User: Here is a minibinder for an agglutinin C-terminal domain-containing protein from metagenomes. How does it sit?

Target: MGLIELSAMLQPLGLERAYLWDYNYWFISLIDWGKVLKDVCFGMPKYTVDKFDCENFAMLVSARVSERYHINTCGIAIGQSPMGEHGYNLLVTETNLIYFEPQTGEFISVDDGSYKAHTVLFG

Starting design: MKDYEKEIEKYKKSKDEEVRKRASQLERVYNFVKKKGLTKNEALPFEAIIAQAEVWMEDAPPEAKKEFSELKDLAMEIKKDFEEEKKRQ

This is the structural model for those sequences.
Amino acid sequence: MGLIELSAMLQPLGLERAYLWDYNYWFISLIDWGKVLKDVCFGMPKYTVDKFDCENFAMLVSARVSERYHINTCGIAIGQSPMGEHGYNLLVTETNLIYFEPQTGEFISVDDGSYKAHTVLFG
Amino acid sequence: MKDYEKEIEKYKKSKDEEVRKRASQLERVYNFVKKKGLTKNEALPFEAIIAQAEVWMEDAPPEAKKEFSELKDLAMEIKKDFEEEKKRQ
């Protein structure tokens, strides 16, 4: 998927900011995201206020996916959540976007309403 | 359509932590869709739960594997019921 195609998929989210660092984006199926993220989230550091928090979880997940699988479509998302301002992930499949909450290991619909990103980073 | 709340509640009391998480996720999606109706991507909330249950089921111990399989089937059933309800509207 190219940069233009990903930008078009992101348009309905109404983002304030989108940082797309690559020209080509490699997506996988939803089932494969489940497998990848189960692997990547194993052995994560303990949550520590102001040292390893929600943004750090999201950054580490994105980096591990890139390092281990060479997939650049596990983005970092920042925005609204049930816990207030929060960092999580935004995943790309061929046809869909889905949030991932690394602290609970849950996929969350972008239409959920309780999660709503204002900023995303891919690449 | 059928009320699934008690069926989901069974799995929220599982001994397996990941079974409990998938059950709580299914409850949240069920209540959301029941209140608002199916979203623009009608299948996606349930497809997400089905995918995660299938992934966790693969190497789960036998009791938990059974529970993940049952949750997967339950999510498919609930999805089907909402899809049929939408067609009648």

Model: Binder helix 3 lies against target helix residues L30, I31 and K38 and strand residue F107, while helix 2 meets target E106. All structures and binding outcomes here are computed, not measured.

User: The first candidate has F32R and K36R in helix 2 and W56F in helix 3. F32 grazes target D111 and D112, K36 has no stable contact, and W56 rests on target K38. Is it an upgrade?

Model: Yes, a large predicted upgrade, and all three replacements carry forward. R32 forms a salt bridge with target D112, R36 hydrogen-bonds to the backbone of target D111 and D112, and F56 still meets target K38. Arginines probably suit this acidic loop, though no replacement is isolated.

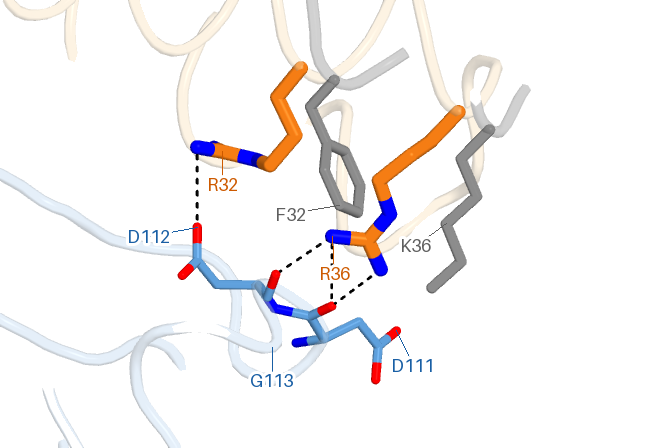
F32R and K36R near target D111 and D112, with old side chains gray, new ones orange and target residues blue. Dashes in these pictures mark polar contacts in a single prediction; the description keeps to bonds found in a majority of the models.

User: Do R32H and N41Y make a stronger partner than the best design so far? R32 pairs with target D112, and N41, in helix 3, hydrogen-bonds to target S109 and D111.

Model: No, a far weaker one is predicted. H32 reaches the backbone of target D112, and Y41 leans on target V110 and D111. Neither seems to make up for the lost salt bridge and hydrogen bonds.

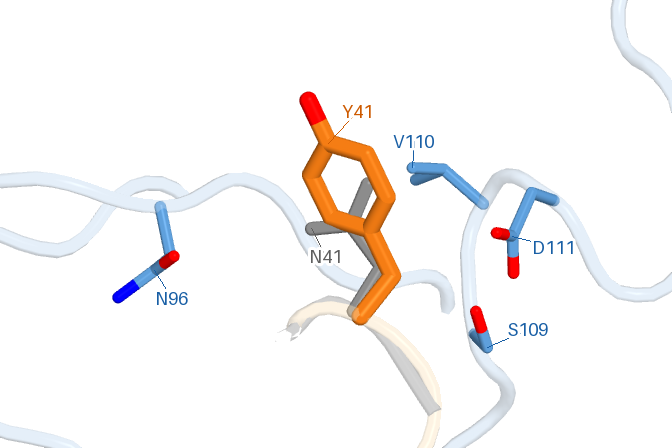
N41Y beside target S109, V110 and D111.

User: True or false: E47L, A51V and D59W in helix 3 strengthen binding. E47 skims target L30, A51 touches target I31, and D59 pairs with target K38.

Model: False; predicted binding gets much weaker. No reliable pose emerges, so the contacts cannot be read, though removing the charge opposite target K38 may contribute.

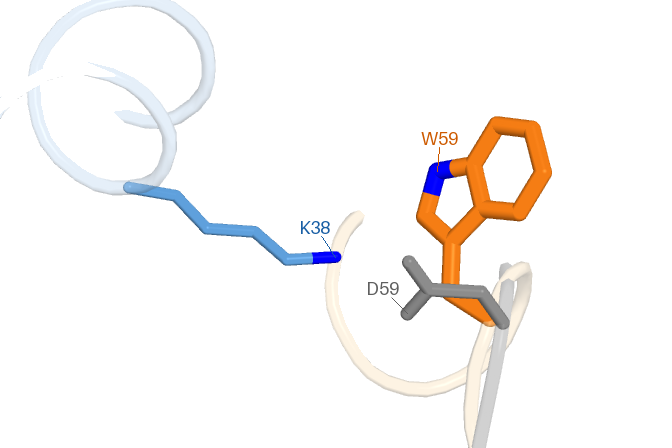
D59W near target K38, overlaid on the earlier design's pose.

User: Are Q25N and R28K in helix 2 an upgrade? Q25 lies against target E106, and R28 forms salt bridges with target E106 and D112.

Model: Yes, a predicted upgrade, and both are kept. N25 and K28 retain the contacts with target E106, but the bridge to target D112 goes, so the contacts don't explain the gain.

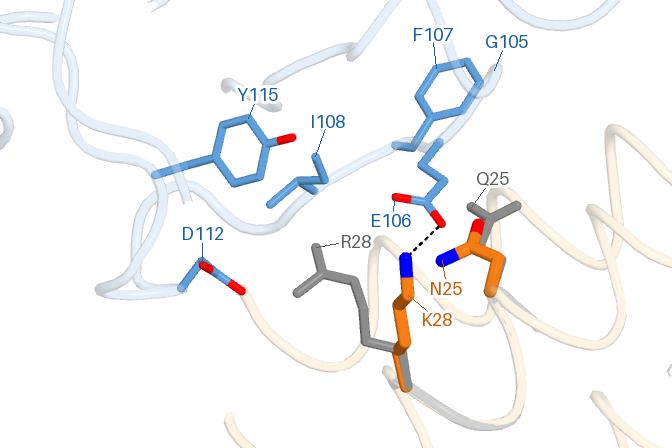
Q25N and R28K near target E106 and D112.

User: Would R22E and N25S in helix 2 give a stronger partner? R22 hydrogen-bonds to the backbone of target T104 and G105, and N25 touches target E106.

Model: No, a much weaker one is expected, with no dependable pose. Glutamate cannot donate arginine's hydrogen bonds and might repel target E106, but the serine could also matter.

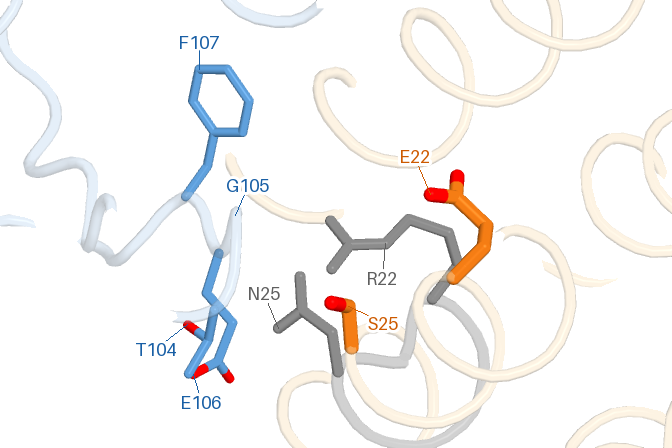
R22E and N25S near target T104, G105 and E106.

User: True or false: K28Q and L44M strengthen binding. K28 pairs with target E106, and L44, in helix 3, rests on target N96.

Model: False; computed binding falls sharply. M44 adds contacts with target L30 and I98, but Q28 hardly reaches target E106. The lost salt bridge may outweigh the added packing.

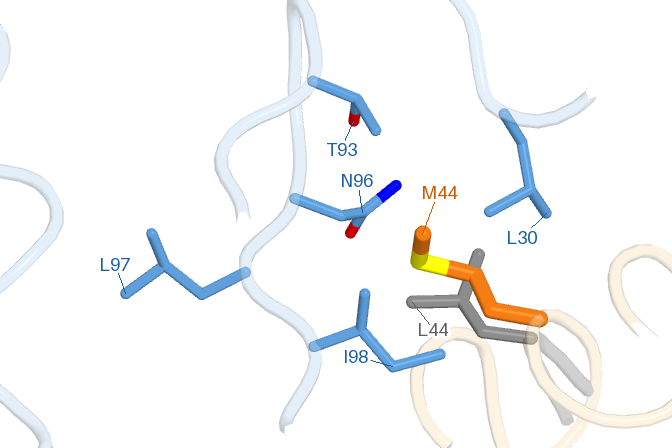
L44M among target L30, N96 and I98.

User: Are K21F in helix 2 and E54I in helix 3 an upgrade? K21 only brushes target T104, as E54 does target I31.

Model: No, a large predicted downgrade. I54 settles against target I31, while F21 merely grazes target K46 and T104. These contacts leave the loss unexplained.

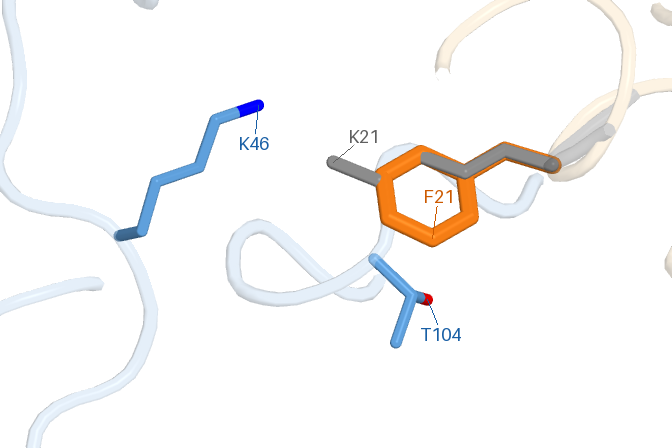
K21F near target K46 and T104.

User: Does reverting with R36K and F56W make a stronger partner? R36 bonds to the backbone of target D111 and D112, and F56 meets target K38.

Model: No, a weaker one in the predictions, although K36 and W56 make the same contacts. At least one of R36 and F56 apparently helps, for reasons the contacts don't show.

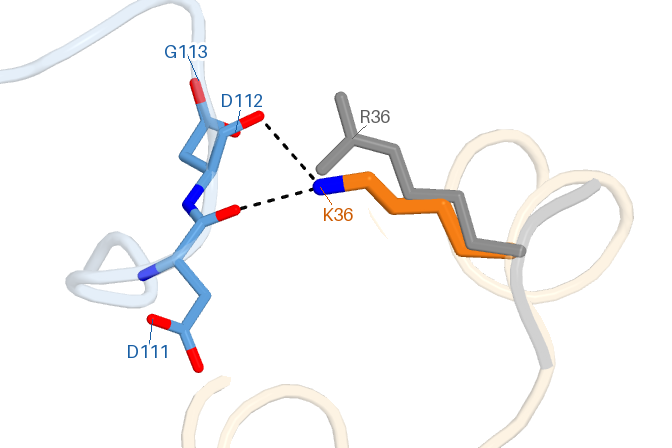
R36K beside target D111 and D112.

User: True or false: A48V and V55A in helix 3 strengthen binding. A48 sits against target L30 and F107, and V55 against target G34, K35 and K38.

Model: False; modelled binding is far weaker. V48 keeps its neighbours, but A55 reaches only target K38, and binder R22 and Q52 each lose a hydrogen bond. Poorer coverage of the target helix, crowding at binder position 48, or both could be responsible.

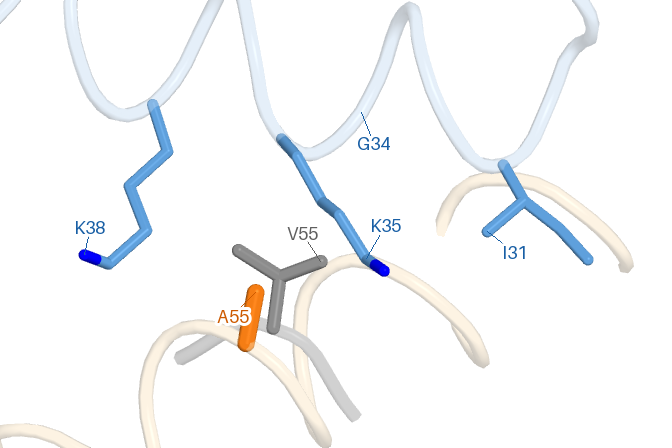
V55A facing target G34, K35 and K38.

User: Are K21L and S24T in helix 2 an upgrade? K21 skims target T104, and S24 has no lasting contact.

Model: Yes, a predicted upgrade, giving a new best design so far. L21 still only skims target T104 and T24 gains no partner, so the contacts offer no explanation.

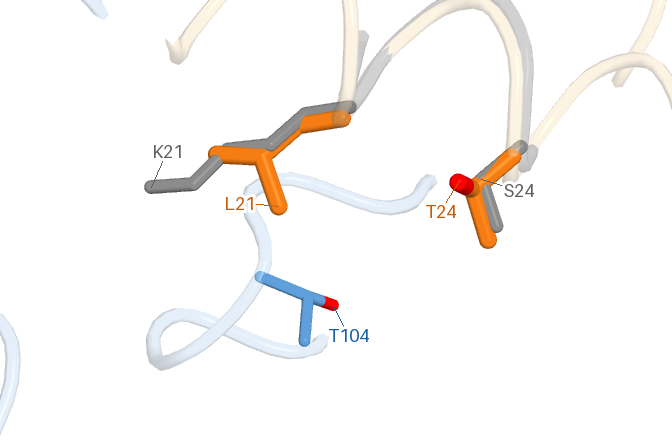
K21L and S24T near target T104.

User: Could you check whether A51V, Q52L and F56Y give a stronger partner? A51 touches target I31 and F56 target K38. Q52, also in helix 3, lies on target F107 and hydrogen-bonds to the backbone of target G105.

Model: A far weaker one is predicted. V51 and Y56 keep their partners, while L52 touches target G34 and F107 without the hydrogen bond. That loss may contribute, as may the added bulk.

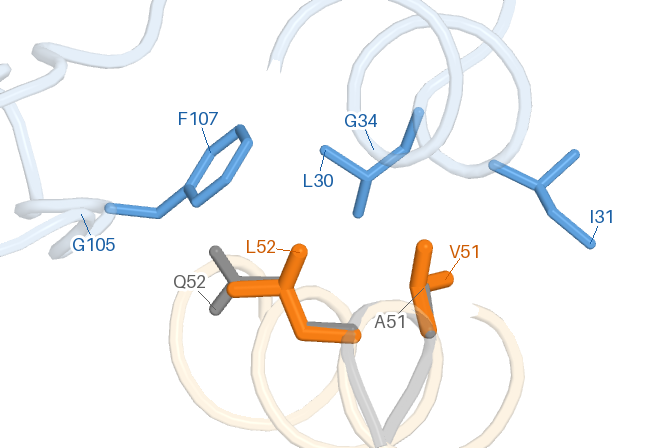
Q52L and A51V near target I31, G105 and F107.

User: Is Q52M with E54I an upgrade? Q52 bonds to target G105, and E54 now has no persistent contact.

Model: No, a steep predicted downgrade. M52 meets target G34 and F107, and I54 target I31. This packing apparently fails to repay the loss of Q52's hydrogen bond and binder R22's bond to target T104.

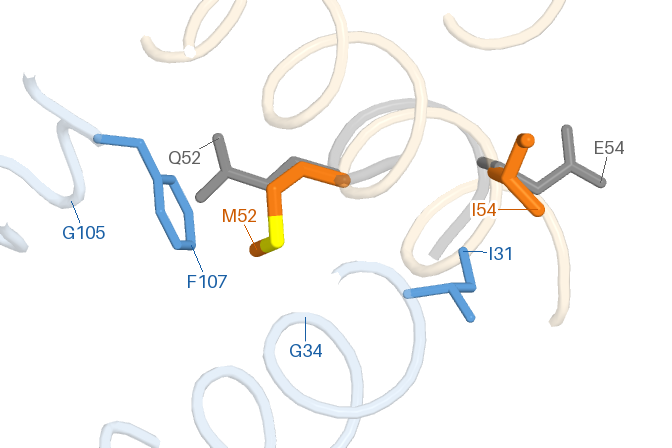
Q52M and E54I near target I31, G34 and F107.

User: True or false: R22Y with Q52M strengthens binding. Both old residues bond to the backbone of target G105, and R22 also to that of target T104.

Model: False; predicted binding is essentially unchanged, so neither is kept. Y22 bonds to target G105 and lies against target F42 and F107, while M52 meets target G34 and F107. Binder E18 and L21 also reach target F42. The new packing may offset the lost hydrogen bonds.

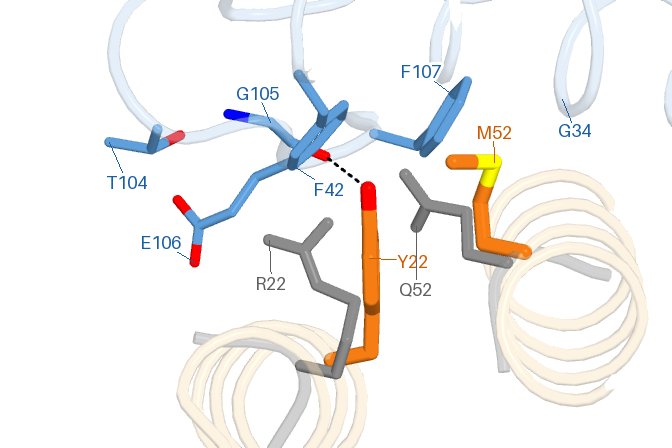
R22Y and Q52M near target F42, G105 and F107.

User: Do L44S and A48L make a stronger partner? L44 touches target N96, and A48 target L30 and F107.

Model: No, a much weaker one is expected. S44 loses contact, L48 extends to target I98, I108 and S109, and the binder shifts. Leucine may be too bulky here, consistent with the A48V candidate, though neither replacement occurs alone.

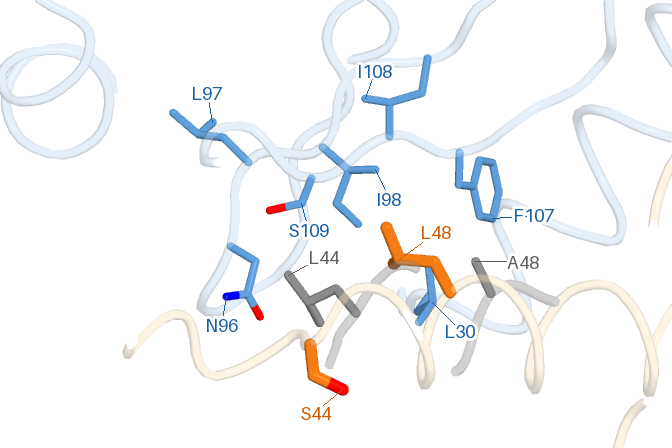
A48L and L44S near target L30, N96 and F107.

User: Are D3N in a loop and M57R in helix 3 an upgrade? Neither old residue holds a target contact.

Model: No, a predicted sideways move, and neither carries forward. The new residues don't engage the target either, which is probably why.

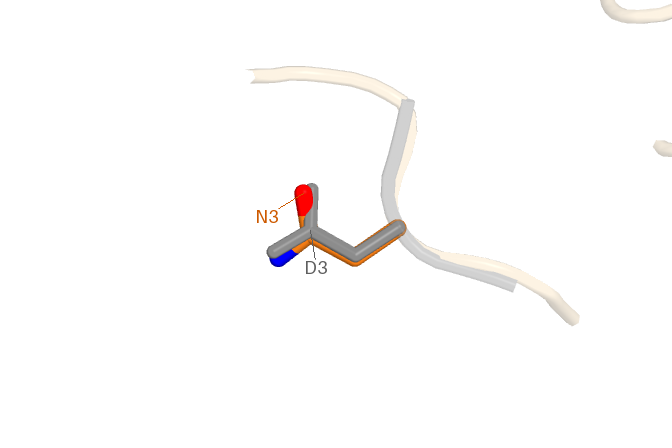
D3N, with no target residue close enough to draw.

User: Would E5L and R22Y give a stronger partner? E5, in helix 1, has no regular contact, and R22 bonds to target T104 and G105.

Model: No, a far weaker one is predicted. Neither L5 nor Y22 holds onto the target, and polar contacts gained elsewhere don't appear to compensate. Tyrosine does engage alongside M52, so its fit may depend on context.

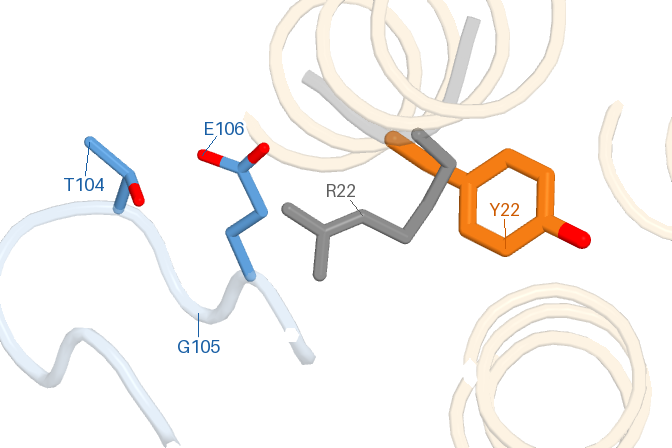
R22Y near target T104, G105 and E106.

User: True or false: L21V and R36Y strengthen binding. L21 brushes target T104, and R36 bonds to the backbone of target D111 and D112.

Model: False; computed binding drops greatly. V21 stays marginal, Y36 loses the acidic loop, and binder R22 loses its bond to target T104. The missing backbone bonds are a likely cause.

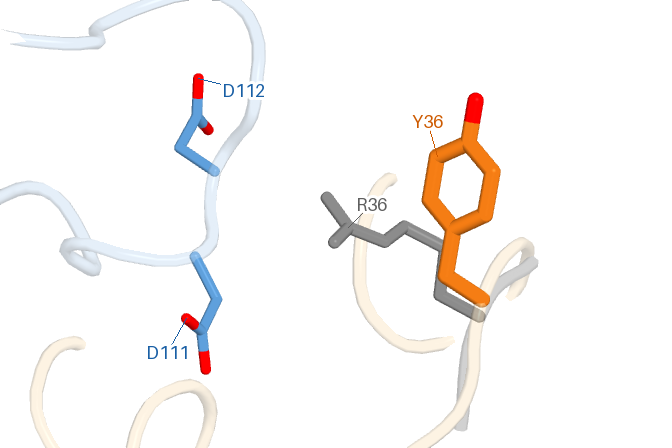
R36Y near target D111 and D112.

User: Are D3N, Q52M and D81A an upgrade? Q52 contacts target G105 and F107, while D3 and helix 4's D81 lack stable contacts.

Model: No, a predicted downgrade. N3 and A81 remain unengaged. M52 again trades a hydrogen bond for contact with target G34, and binder R22 loses its bond to target T104, which together may explain the decline.

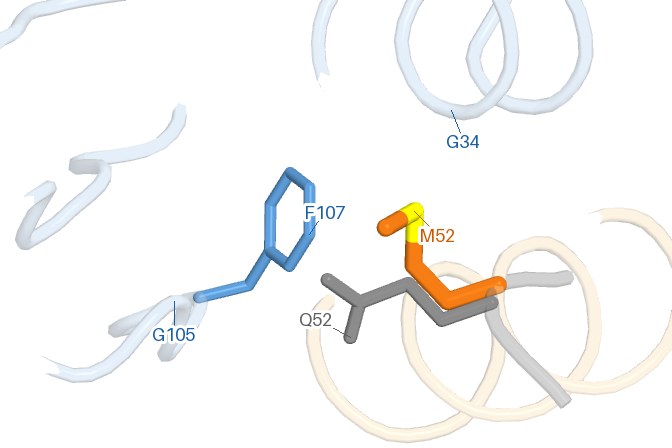
Q52M near target G34, G105 and F107.

User: Which design is best overall?

Model: The one carrying K21L, S24T, Q25N, R28K, F32R, K36R and W56F. It has a confidently modelled interface and is predicted to bind far better than the start.

Final design: MKDYEKEIEKYKKSKDEEVRLRATNLEKVYNRVKKRGLTKNEALPFEAIIAQAEVFMEDAPPEAKKEFSELKDLAMEIKKDFEEEKKRQ

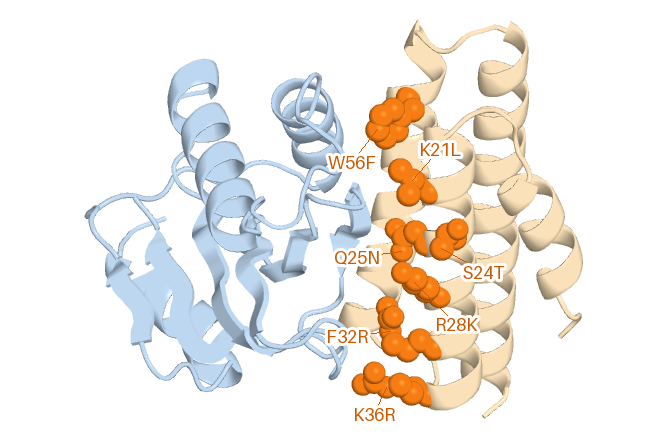
The final complex, with the target pale blue, the binder pale orange and side chains that differ from the start as orange spheres.

User: What does this target want from a binder?

Model: On binder helix 2, the predictions favor positive charges and hydrogen-bond donors: R22 for the backbone of target T104 and G105, K28 with N25 at target E106, and R32 and R36 for the loop holding target D111 and D112.

On helix 3, they favor polar N41 at target D111, leucine at 44, and small A48 and A51 against target L30, F107 and I31. Binder Q52 supplies a hydrogen bond to target G105, while nonpolar V55 and F56 and acidic D59 surround target K38.

They generally disfavor enlarging those alanines or trading salt bridges and hydrogen bonds for hydrophobic contact. Since every candidate combines replacements, each preference remains an inference.